Scientist: The target is a BspA family leucine-rich repeat surface protein from unclassified Spiroplasma, and the binder is a nanobody.

Target sequence: MSKTNVYQKIVLKRVAIPDLSKWNVEKVIDMRSMFAGAEKFNQDLSDWDTSNVKDMNFMFYDAKKFNQDLSVWKVEKVIEYIDFFWNSGVTDIKKMPKFNN

Starting nanobody: QVQLQESGGGLVQAGGSLRLSCAASERTLNNYAIGWFRQAPGREREFLAQITWLYGFTYYAESVKDRTTISRDNAKNTVYLEMNNLNADDTGIYFCAARDTSRISSPDDFDYWGQGTQVTVSS

In silico complex, binder last:
């Protein structure tokens, strides 16, 4: 990943990573690459309202320590999720959001 | 399902460069990533680089990232590997491989493999 994503911008602007579980994401449509390359990130985001998201491509791509259960996410509108958990800390497919194929 | 054919191997002088091609038989690669690996005599197969087809996201092994470029040509269904500043340790069989991007995997977890092409670096 050569481009700066949302997580990298937060790290650049802050000494400590805030508690992202409390963020209101209900109106977000595009989460592409949001945590790509986030090597130390492992916060519980299961309470996020993802019901309006359409794009989750590469969201946790190479997020090596990320290991949270996201199976409860509402992903009915997601049309793209290429390499969502590739090389992340998640190895159990049961933690994957239940994407439509 | 996905058939892969490498080309561009052969004898290369130390300090030179390699440029390998991986042609894919399938026309619908959107859900695939293509990777390059190599295997030196007596050693385990080593991941070098990968590229996701639809959006061209690249990933490089740390050991080679400073001198390696992976790219794709959508019109030719072909992925290329360039590696510069070669030395004797780069001698081996180079493989391209493909994997499905909808499943959880890692750099060593590819589904479809080419036959390989020999690269020999003379000192």
């Amino acid at each position: 990943m050569s481009k700066t994503n949302v997580y990298q911008k937060i790290v650049l602007k802050r000494v400590a990573i805030p508690d992202l579980s409390k963020w209101n994401v209900e109106k977000v449509i595009d989460m592409r690459s949001m945590f790509a390359g986030a090597e130390k990130f492992n916060q519980d985001l299961s309470d996020w309202d993802t019901s309006n998201v359409k794009d989750m491509n590469f969201m946790f791509y190479d997020a090596k320590k990320f290991n949270q259960d996201l199976s409860v996410w509402k992903v009915e509108k997601v049309i793209e999720y290429i390499d969502f958990f590739w090389n992340s800390g998640v190895t159990d497919i049961k933690k994957m959001p239940k994407f439509n194929n | 399902q996905v058939q892969l054919q490498e080309s561009g191997g052969g004898l290369v002088q130390a300090g030179g460069s390699l440029r390998l091609s991986c042609a894919a038989s399938e026309r619908t690669l959107n859900n695939y990533a293509i990777g390059w690996f190599r295997q030196a005599p007596g050693r385990e197969r080593e991941f070098l680089a990968q590229i996701t087809w639809l959006y061209g996201f690249t990933y490089y092994a740390e050991s080679v990232k400073d001198r390696t470029t992976i790219s794709r040509d959508n019109a030719k269904n072909t992925v290329y590997l360039e590696m510069n500043n070669l030395n004797a340790d780069d001698t081996g069989i180079y493989f391209c491989a493909a994997r499905d991007t909808s499943r959880i995997s890692s750099p060593d977890d590819f589904d479809y493999w080419g036959q390989g092409t020999q690269v020999t670096v003379s000192s």

Every structure and every binding effect discussed here comes from computer prediction, not from measurement.

Counting residues straight along each chain, the first variant carries Y59M in CDR2 and S105V in CDR3. How does it compare with the starting design?

Colleague: It scores far below, so the starting design stays the current lead. There, the binder's Y59 lies against Y61, D62 and W86 of the target, and S105 pairs backbone to backbone with N87. With both substitutions, the model finds no pose it can trust. Methionine lacks tyrosine's aromatic ring and hydroxyl, which may matter beside W86 and D62, but the pair can't show which substitution does the damage.

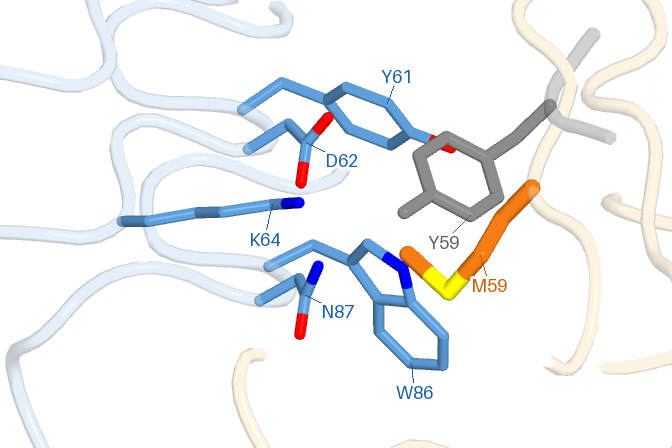
Close-up of Y59M: old side chain gray, new one orange, and target residues Y61, D62, K64, W86 and N87 blue. Throughout, dashed lines are the polar contacts of just the one model drawn; the discussion ignores those that don't recur across predictions.

Scientist: Next, two CDR3 substitutions together, R99F and P107R. What happens?

Colleague: A large predicted loss, and the lead is unchanged. In the lead, R99 forms a salt bridge with the target's D83 and rests on W86, while P107 touches W86 and N87. The variant has no reliable modelled pose. Phenylalanine carries no charge to offer D83, a likely reason for trouble, though P107R still has to be tested separately.

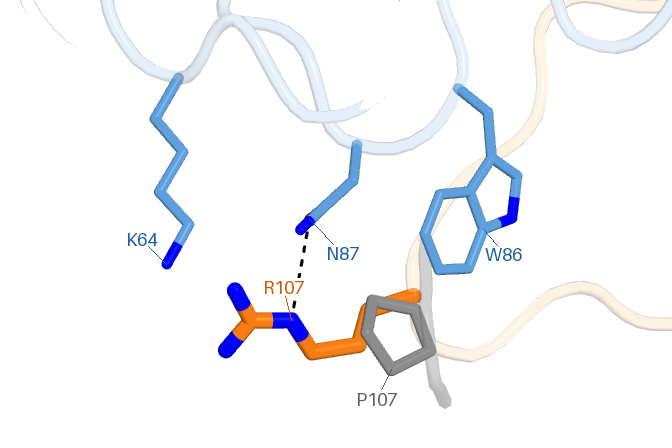
Close-up of P107R, showing target residues K64, W86 and N87.

Scientist: Then take P107R by itself on the same lead.

Colleague: It scores level with the lead and isn't carried forward. R107 still lies on the target's W86, and its backbone now hydrogen-bonds to N87 in place of proline's packing there. One contact seems to stand in for the other. Since P107R alone is tolerated, suspicion for the previous collapse shifts to R99F.

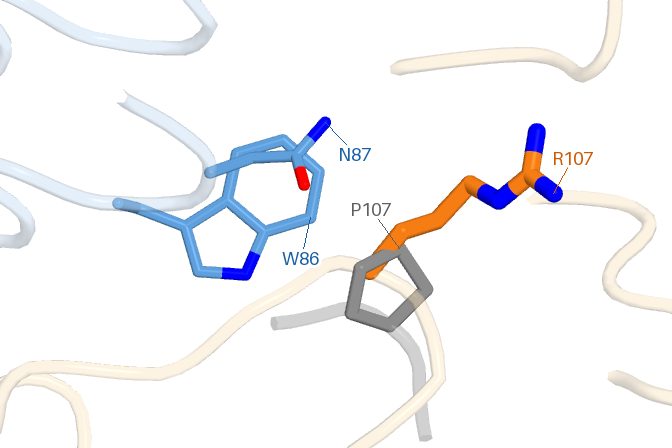
Close-up of P107R on its own, with target residues W86 and N87.

Scientist: Now P107R is paired with T52N in CDR2. Where does that land?

Colleague: It scores above the lead and replaces it, so both substitutions are carried forward. N52 touches the target's F58 just as T52 does, and R107 behaves as it does alone. Elsewhere, the binder's Y59 gains a hydrogen bond to D62, while L54 loses its packing on I82, and Y55 loses its packing on R32 and E80. P107R alone is neutral, so the gain appears to depend on T52N, but these mixed contact changes don't clearly explain it.

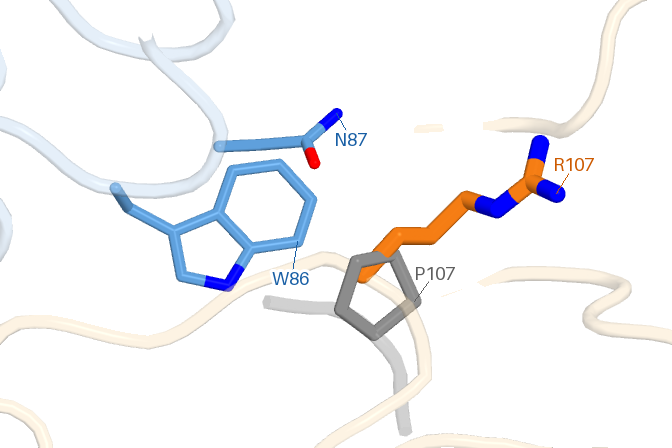
Close-up of P107R in the variant that also carries T52N, with target residues W86 and N87.

Scientist: On this new lead, what do I104E and R107I do together in CDR3?

Colleague: They are expected to hurt badly, and the lead stays. I104 sits among the target's F85, I93 and M96, a greasy patch, while R107 holds W86 and N87. No dependable pose survives the change. Putting a charged glutamate among hydrophobic side chains is the probable problem, although R107I may contribute.

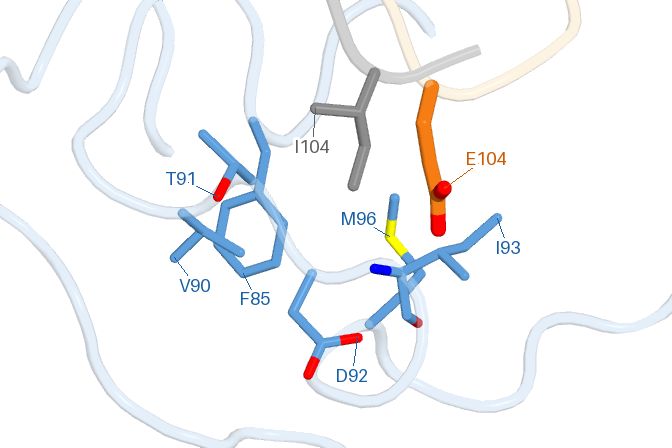
Close-up of I104E, laid onto the earlier design's pose, with target residues F85, V90, T91, D92, I93 and M96.

Scientist: And N52F in CDR2 with S105F in CDR3?

Colleague: Far below the lead again, which therefore stands. N52 rests on the target's F58, and S105 makes its backbone pairing with N87; the model can't place the double variant with confidence. Phenylalanine is much bulkier than either residue it replaces, so crowding is a reasonable guess, but the two sites can't be separated here.

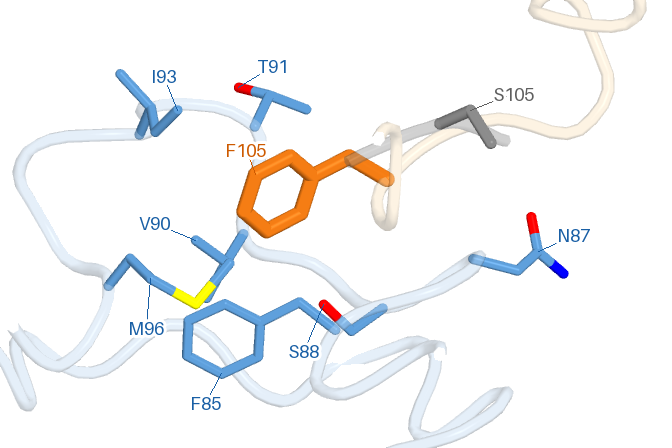
Close-up of S105F, laid onto the earlier design's pose, with target residues F85, N87, S88, V90, T91, I93 and M96.

Scientist: What about Y59I in CDR2 plus R107F in CDR3?

Colleague: Another severe predicted loss, with nothing carried forward. Y59 packs on Y61, D62 and W86 of the target and hydrogen-bonds to D62, while R107 covers W86 and bonds to N87 through its backbone. The prediction gives no convincing pose for the variant. Isoleucine has no polar group to bond with D62, which may be part of the reason, but R107F changes at the same time.

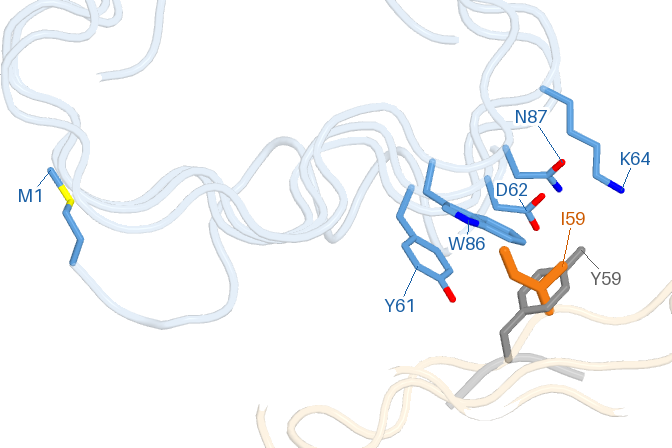
Close-up of Y59I, with target residues M1, Y61, D62, K64, W86 and N87.

Scientist: Position 59 alone, then: Y59N.

Colleague: This one scores plainly below the lead, which is kept. N59 retains the hydrogen bond to the target's D62 and the contacts with Y61 and W86, but no longer packs on D62. The model even adds interactions elsewhere: F57 with S33, S105 by hydrogen bond with W86, and R107 by salt bridge with D62. They don't rescue it. Asparagine is smaller and has no ring, so it probably fills this spot less well.

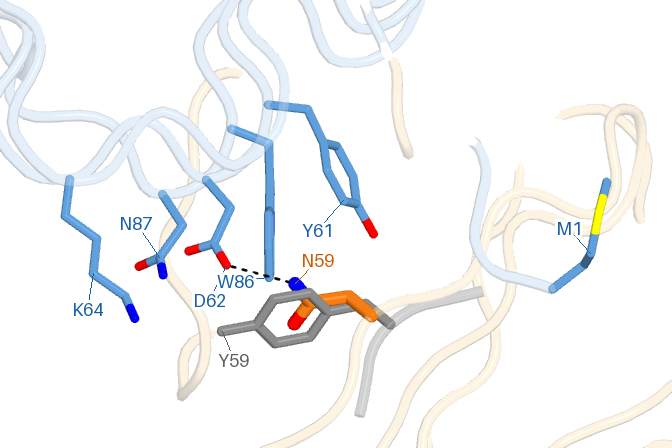
Close-up of Y59N, with target residues M1, Y61, D62, K64, W86 and N87.

Scientist: Two CDR2 substitutions at once: Y55W and Y59R.

Colleague: A steep predicted drop, so the lead holds. Y55 packs on the target's F58 and I82 and hydrogen-bonds to E80; Y59 has the contacts already described. Neither replacement is placed reliably. Arginine keeps a polar group near D62 but gives up the aromatic ring, which may be costly beside W86. How much Y55W adds is unknown.

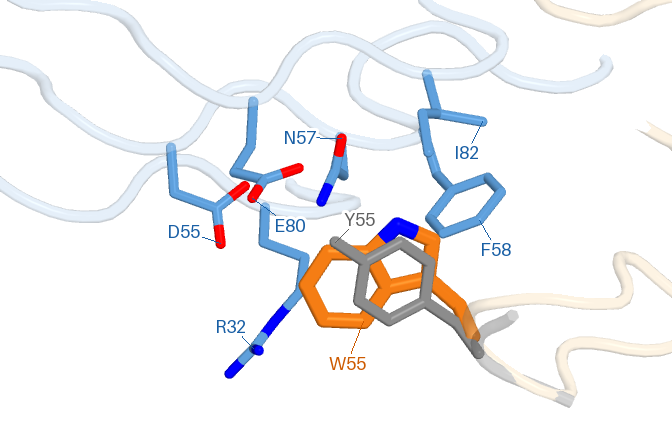
Close-up of Y55W, laid onto the earlier design's pose, with target residues R32, D55, N57, F58, E80 and I82.

Scientist: Does F57L, also in CDR2, change anything?

Colleague: No real change is predicted, and the lead keeps F57. Either side chain packs on F58 and Y61 of the target. Leucine is hydrophobic too, which probably lets it stand in for phenylalanine here.

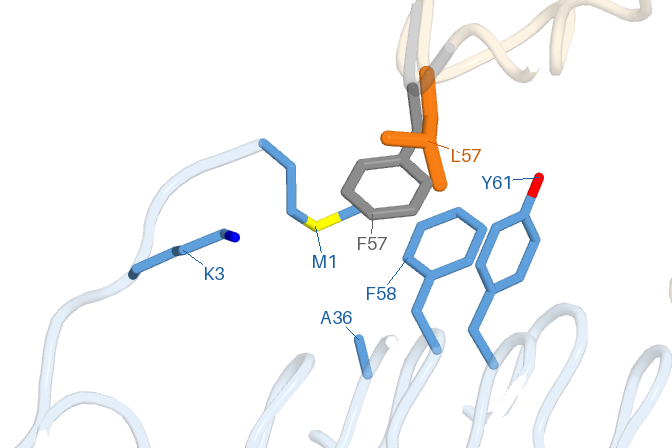
Close-up of F57L, with target residues M1, K3, A36, F58 and Y61.

Scientist: Try F57L again, joined by S102R in CDR3.

Colleague: That is a predicted gain, and the pair becomes the current lead. L57 makes the same contacts as before, while position 102 goes from no steady contact to packing on the target's Y81. Because F57L alone is neutral, the improvement most likely rests on S102R, whose longer side chain can reach a surface that serine doesn't.

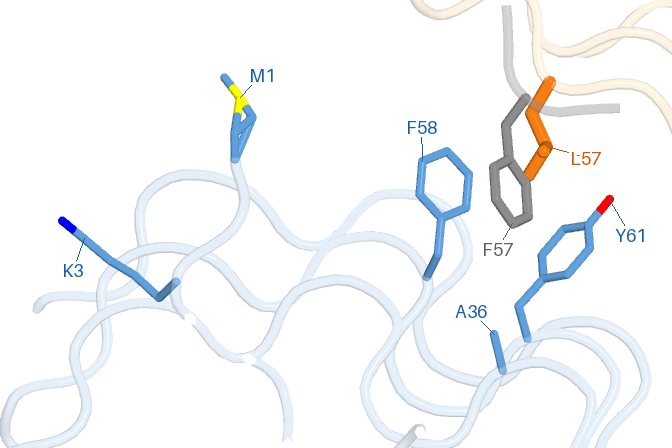
Close-up of F57L in the variant that also carries S102R, with target residues M1, K3, A36, F58 and Y61.

Scientist: With those two in place, how do S106T and R107P fare in CDR3?

Colleague: They come out even with the lead, so S106 and R107 remain. Position 106 makes only marginal contact with W86 and N87 of the target, whichever residue is there. P107 swaps the backbone hydrogen bond to N87 for packing on it, and L54 regains contact with I82. As in the earlier test, proline and arginine look interchangeable at 107.

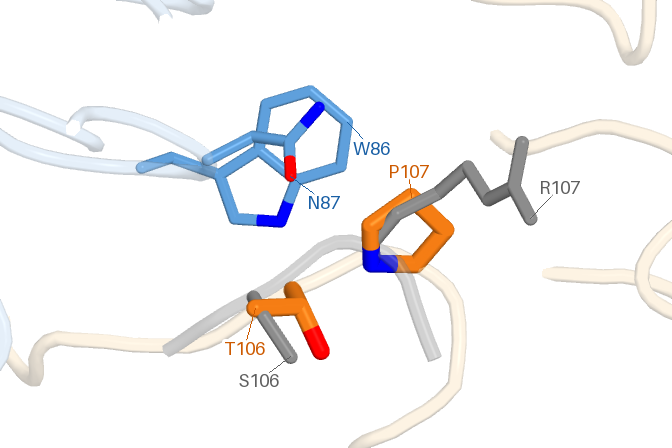
Close-up of R107P and S106T, with target residues W86 and N87.

Scientist: Back to CDR2, with Y59L alone.

Colleague: It is expected to hurt, clearly though not catastrophically, and Y59 stays. In this lead, the tyrosine packs on the target's D62 and W86; leucine keeps only W86. A purely hydrophobic side chain has little to offer an acidic residue, which fits the loss.

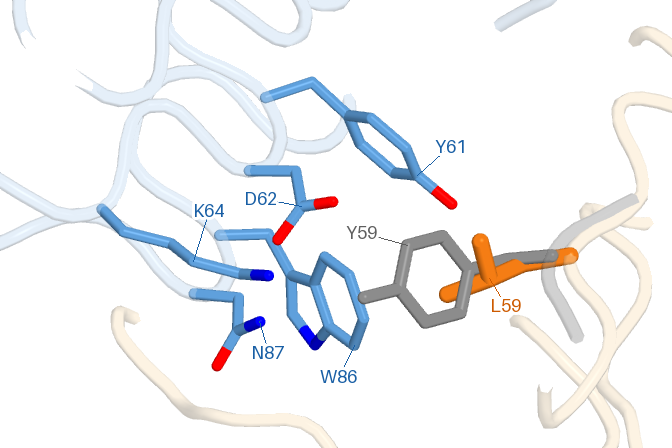
Close-up of Y59L, with target residues Y61, D62, K64, W86 and N87.

Scientist: And L54K, in the same loop?

Colleague: It scores above the lead and takes its place. L54 only grazes the target's I82, whereas K54 packs on it and forms a salt bridge with E80. Y55 also packs on E80 now, though it loses a hydrogen bond to N57, and the backbone of S106 gains one to W86. The simplest reading is that lysine's positive charge suits the acidic E80.

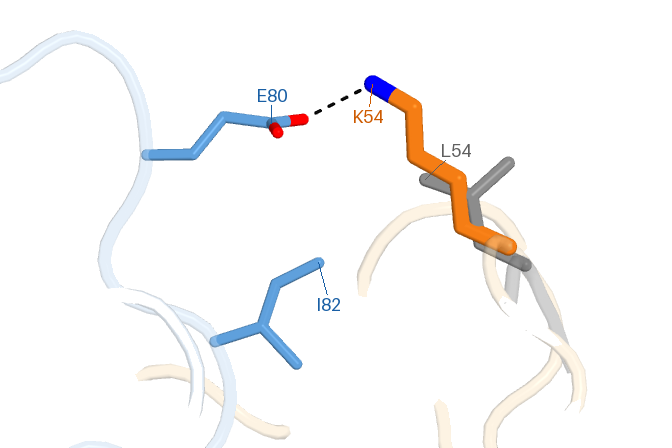
Close-up of L54K, with target residues E80 and I82.

Scientist: On that lead, what does T101S do in CDR3?

Colleague: Almost nothing, by prediction, so T101 is kept. S101 preserves the backbone pairing with the target's D83 and the contact with I82, but no longer packs on D83. The S106 backbone bond to W86 disappears as well. Serine is a close, slightly smaller relative of threonine, which may be why the change is tolerated.

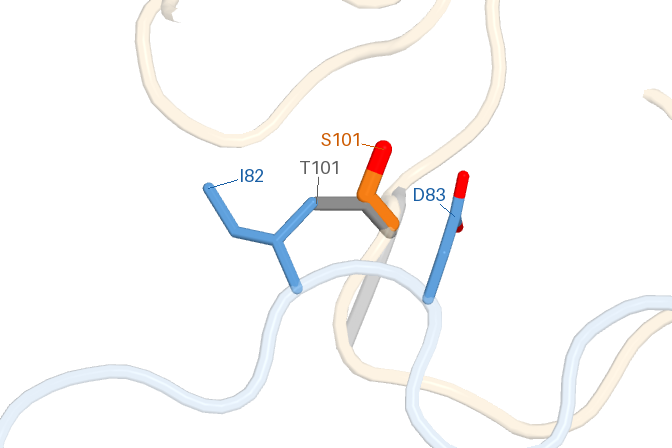
Close-up of T101S, with target residues I82 and D83.

Scientist: What about I34M in CDR1?

Colleague: It ties with the lead, which is unchanged. Neither isoleucine nor methionine makes a steady contact with the target, so a flat result is unsurprising.

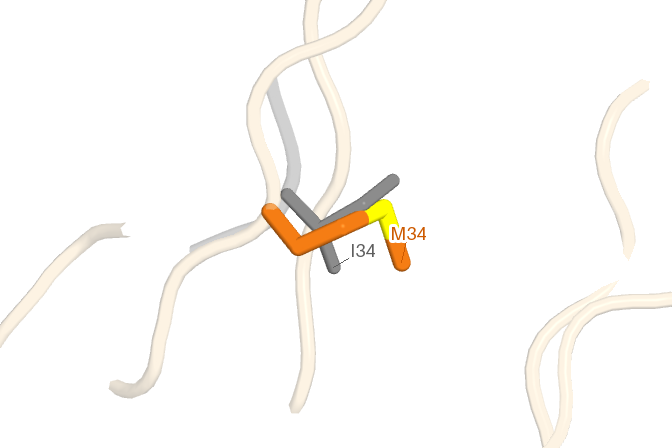
Close-up of I34M, where no target residue is close enough to be drawn.

Scientist: N30D, in the same loop?

Colleague: Again no meaningful difference, and N30 stays. Both residues make only a glancing contact with the target's I82, so the added negative charge probably has little to act on.

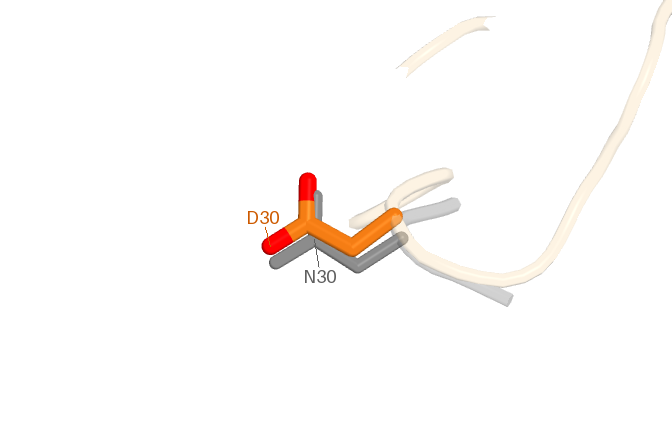
Close-up of N30D, where no target residue is close enough to be drawn.

Scientist: Then T101D and S105T together in CDR3.

Colleague: A plain predicted loss, leaving the lead as it is. Both positions keep their backbone pairings, with D83 and N87 of the target, but D101 no longer packs on D83, and S106 loses its backbone bond to W86. T101S shows those same two losses without a penalty, so they don't explain the result. Aspartate's negative charge near D83 is a plausible cause, though S105T isn't tested separately.

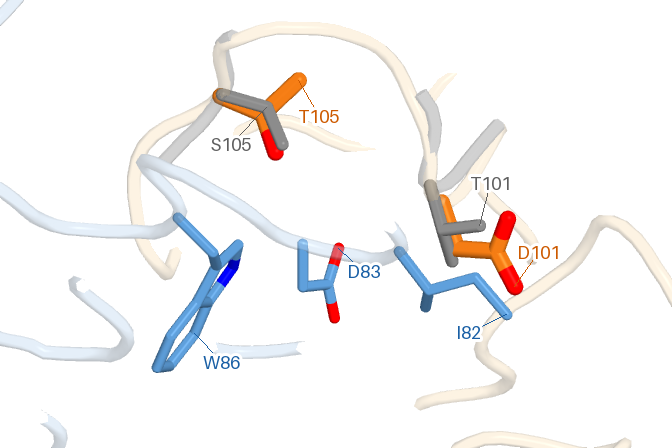
Close-up of T101D and S105T, with target residues I82, D83 and W86.

Scientist: So which design finishes on top?

Colleague: The L54K variant, which carries T52N, L54K, F57L, S102R and P107R relative to the start. It is predicted to be far better than the starting design.

Final nanobody: QVQLQESGGGLVQAGGSLRLSCAASERTLNNYAIGWFRQAPGREREFLAQINWKYGLTYYAESVKDRTTISRDNAKNTVYLEMNNLNADDTGIYFCAARDTRRISSRDDFDYWGQGTQVTVSS

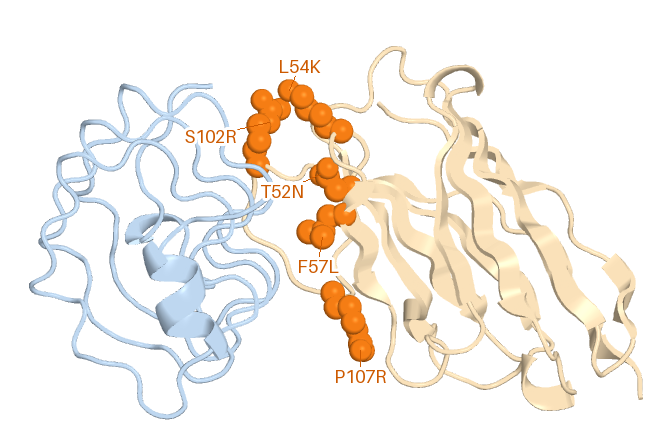
The whole final complex, with the target pale blue, the binder pale orange, and the side chains that differ from the start as orange spheres.

Scientist: What does this target want from a binder?

Colleague: The predictions favor a tyrosine at 59, beside W86 and D62: asparagine and leucine each lose alone, and methionine, isoleucine and arginine appear only in failing pairs. They favor positive charge facing the target's acidic residues, with K54 at E80 and R99 at D83, and a hydrophobic residue such as I104 in the pocket around F85, I93 and M96. Avoid acid there, and probably at 101 near D83.

Some positions are more forgiving. Leucine or phenylalanine serves at 57, proline or arginine at 107, and threonine or serine at 101. R102 against Y81 looks useful, and N52 seems to help for reasons the contacts leave open. Keeping S105 and Y55 is the cautious choice, since their replacements are seen only in losing pairs. Positions 30 and 34 offer little leverage in the changes tried.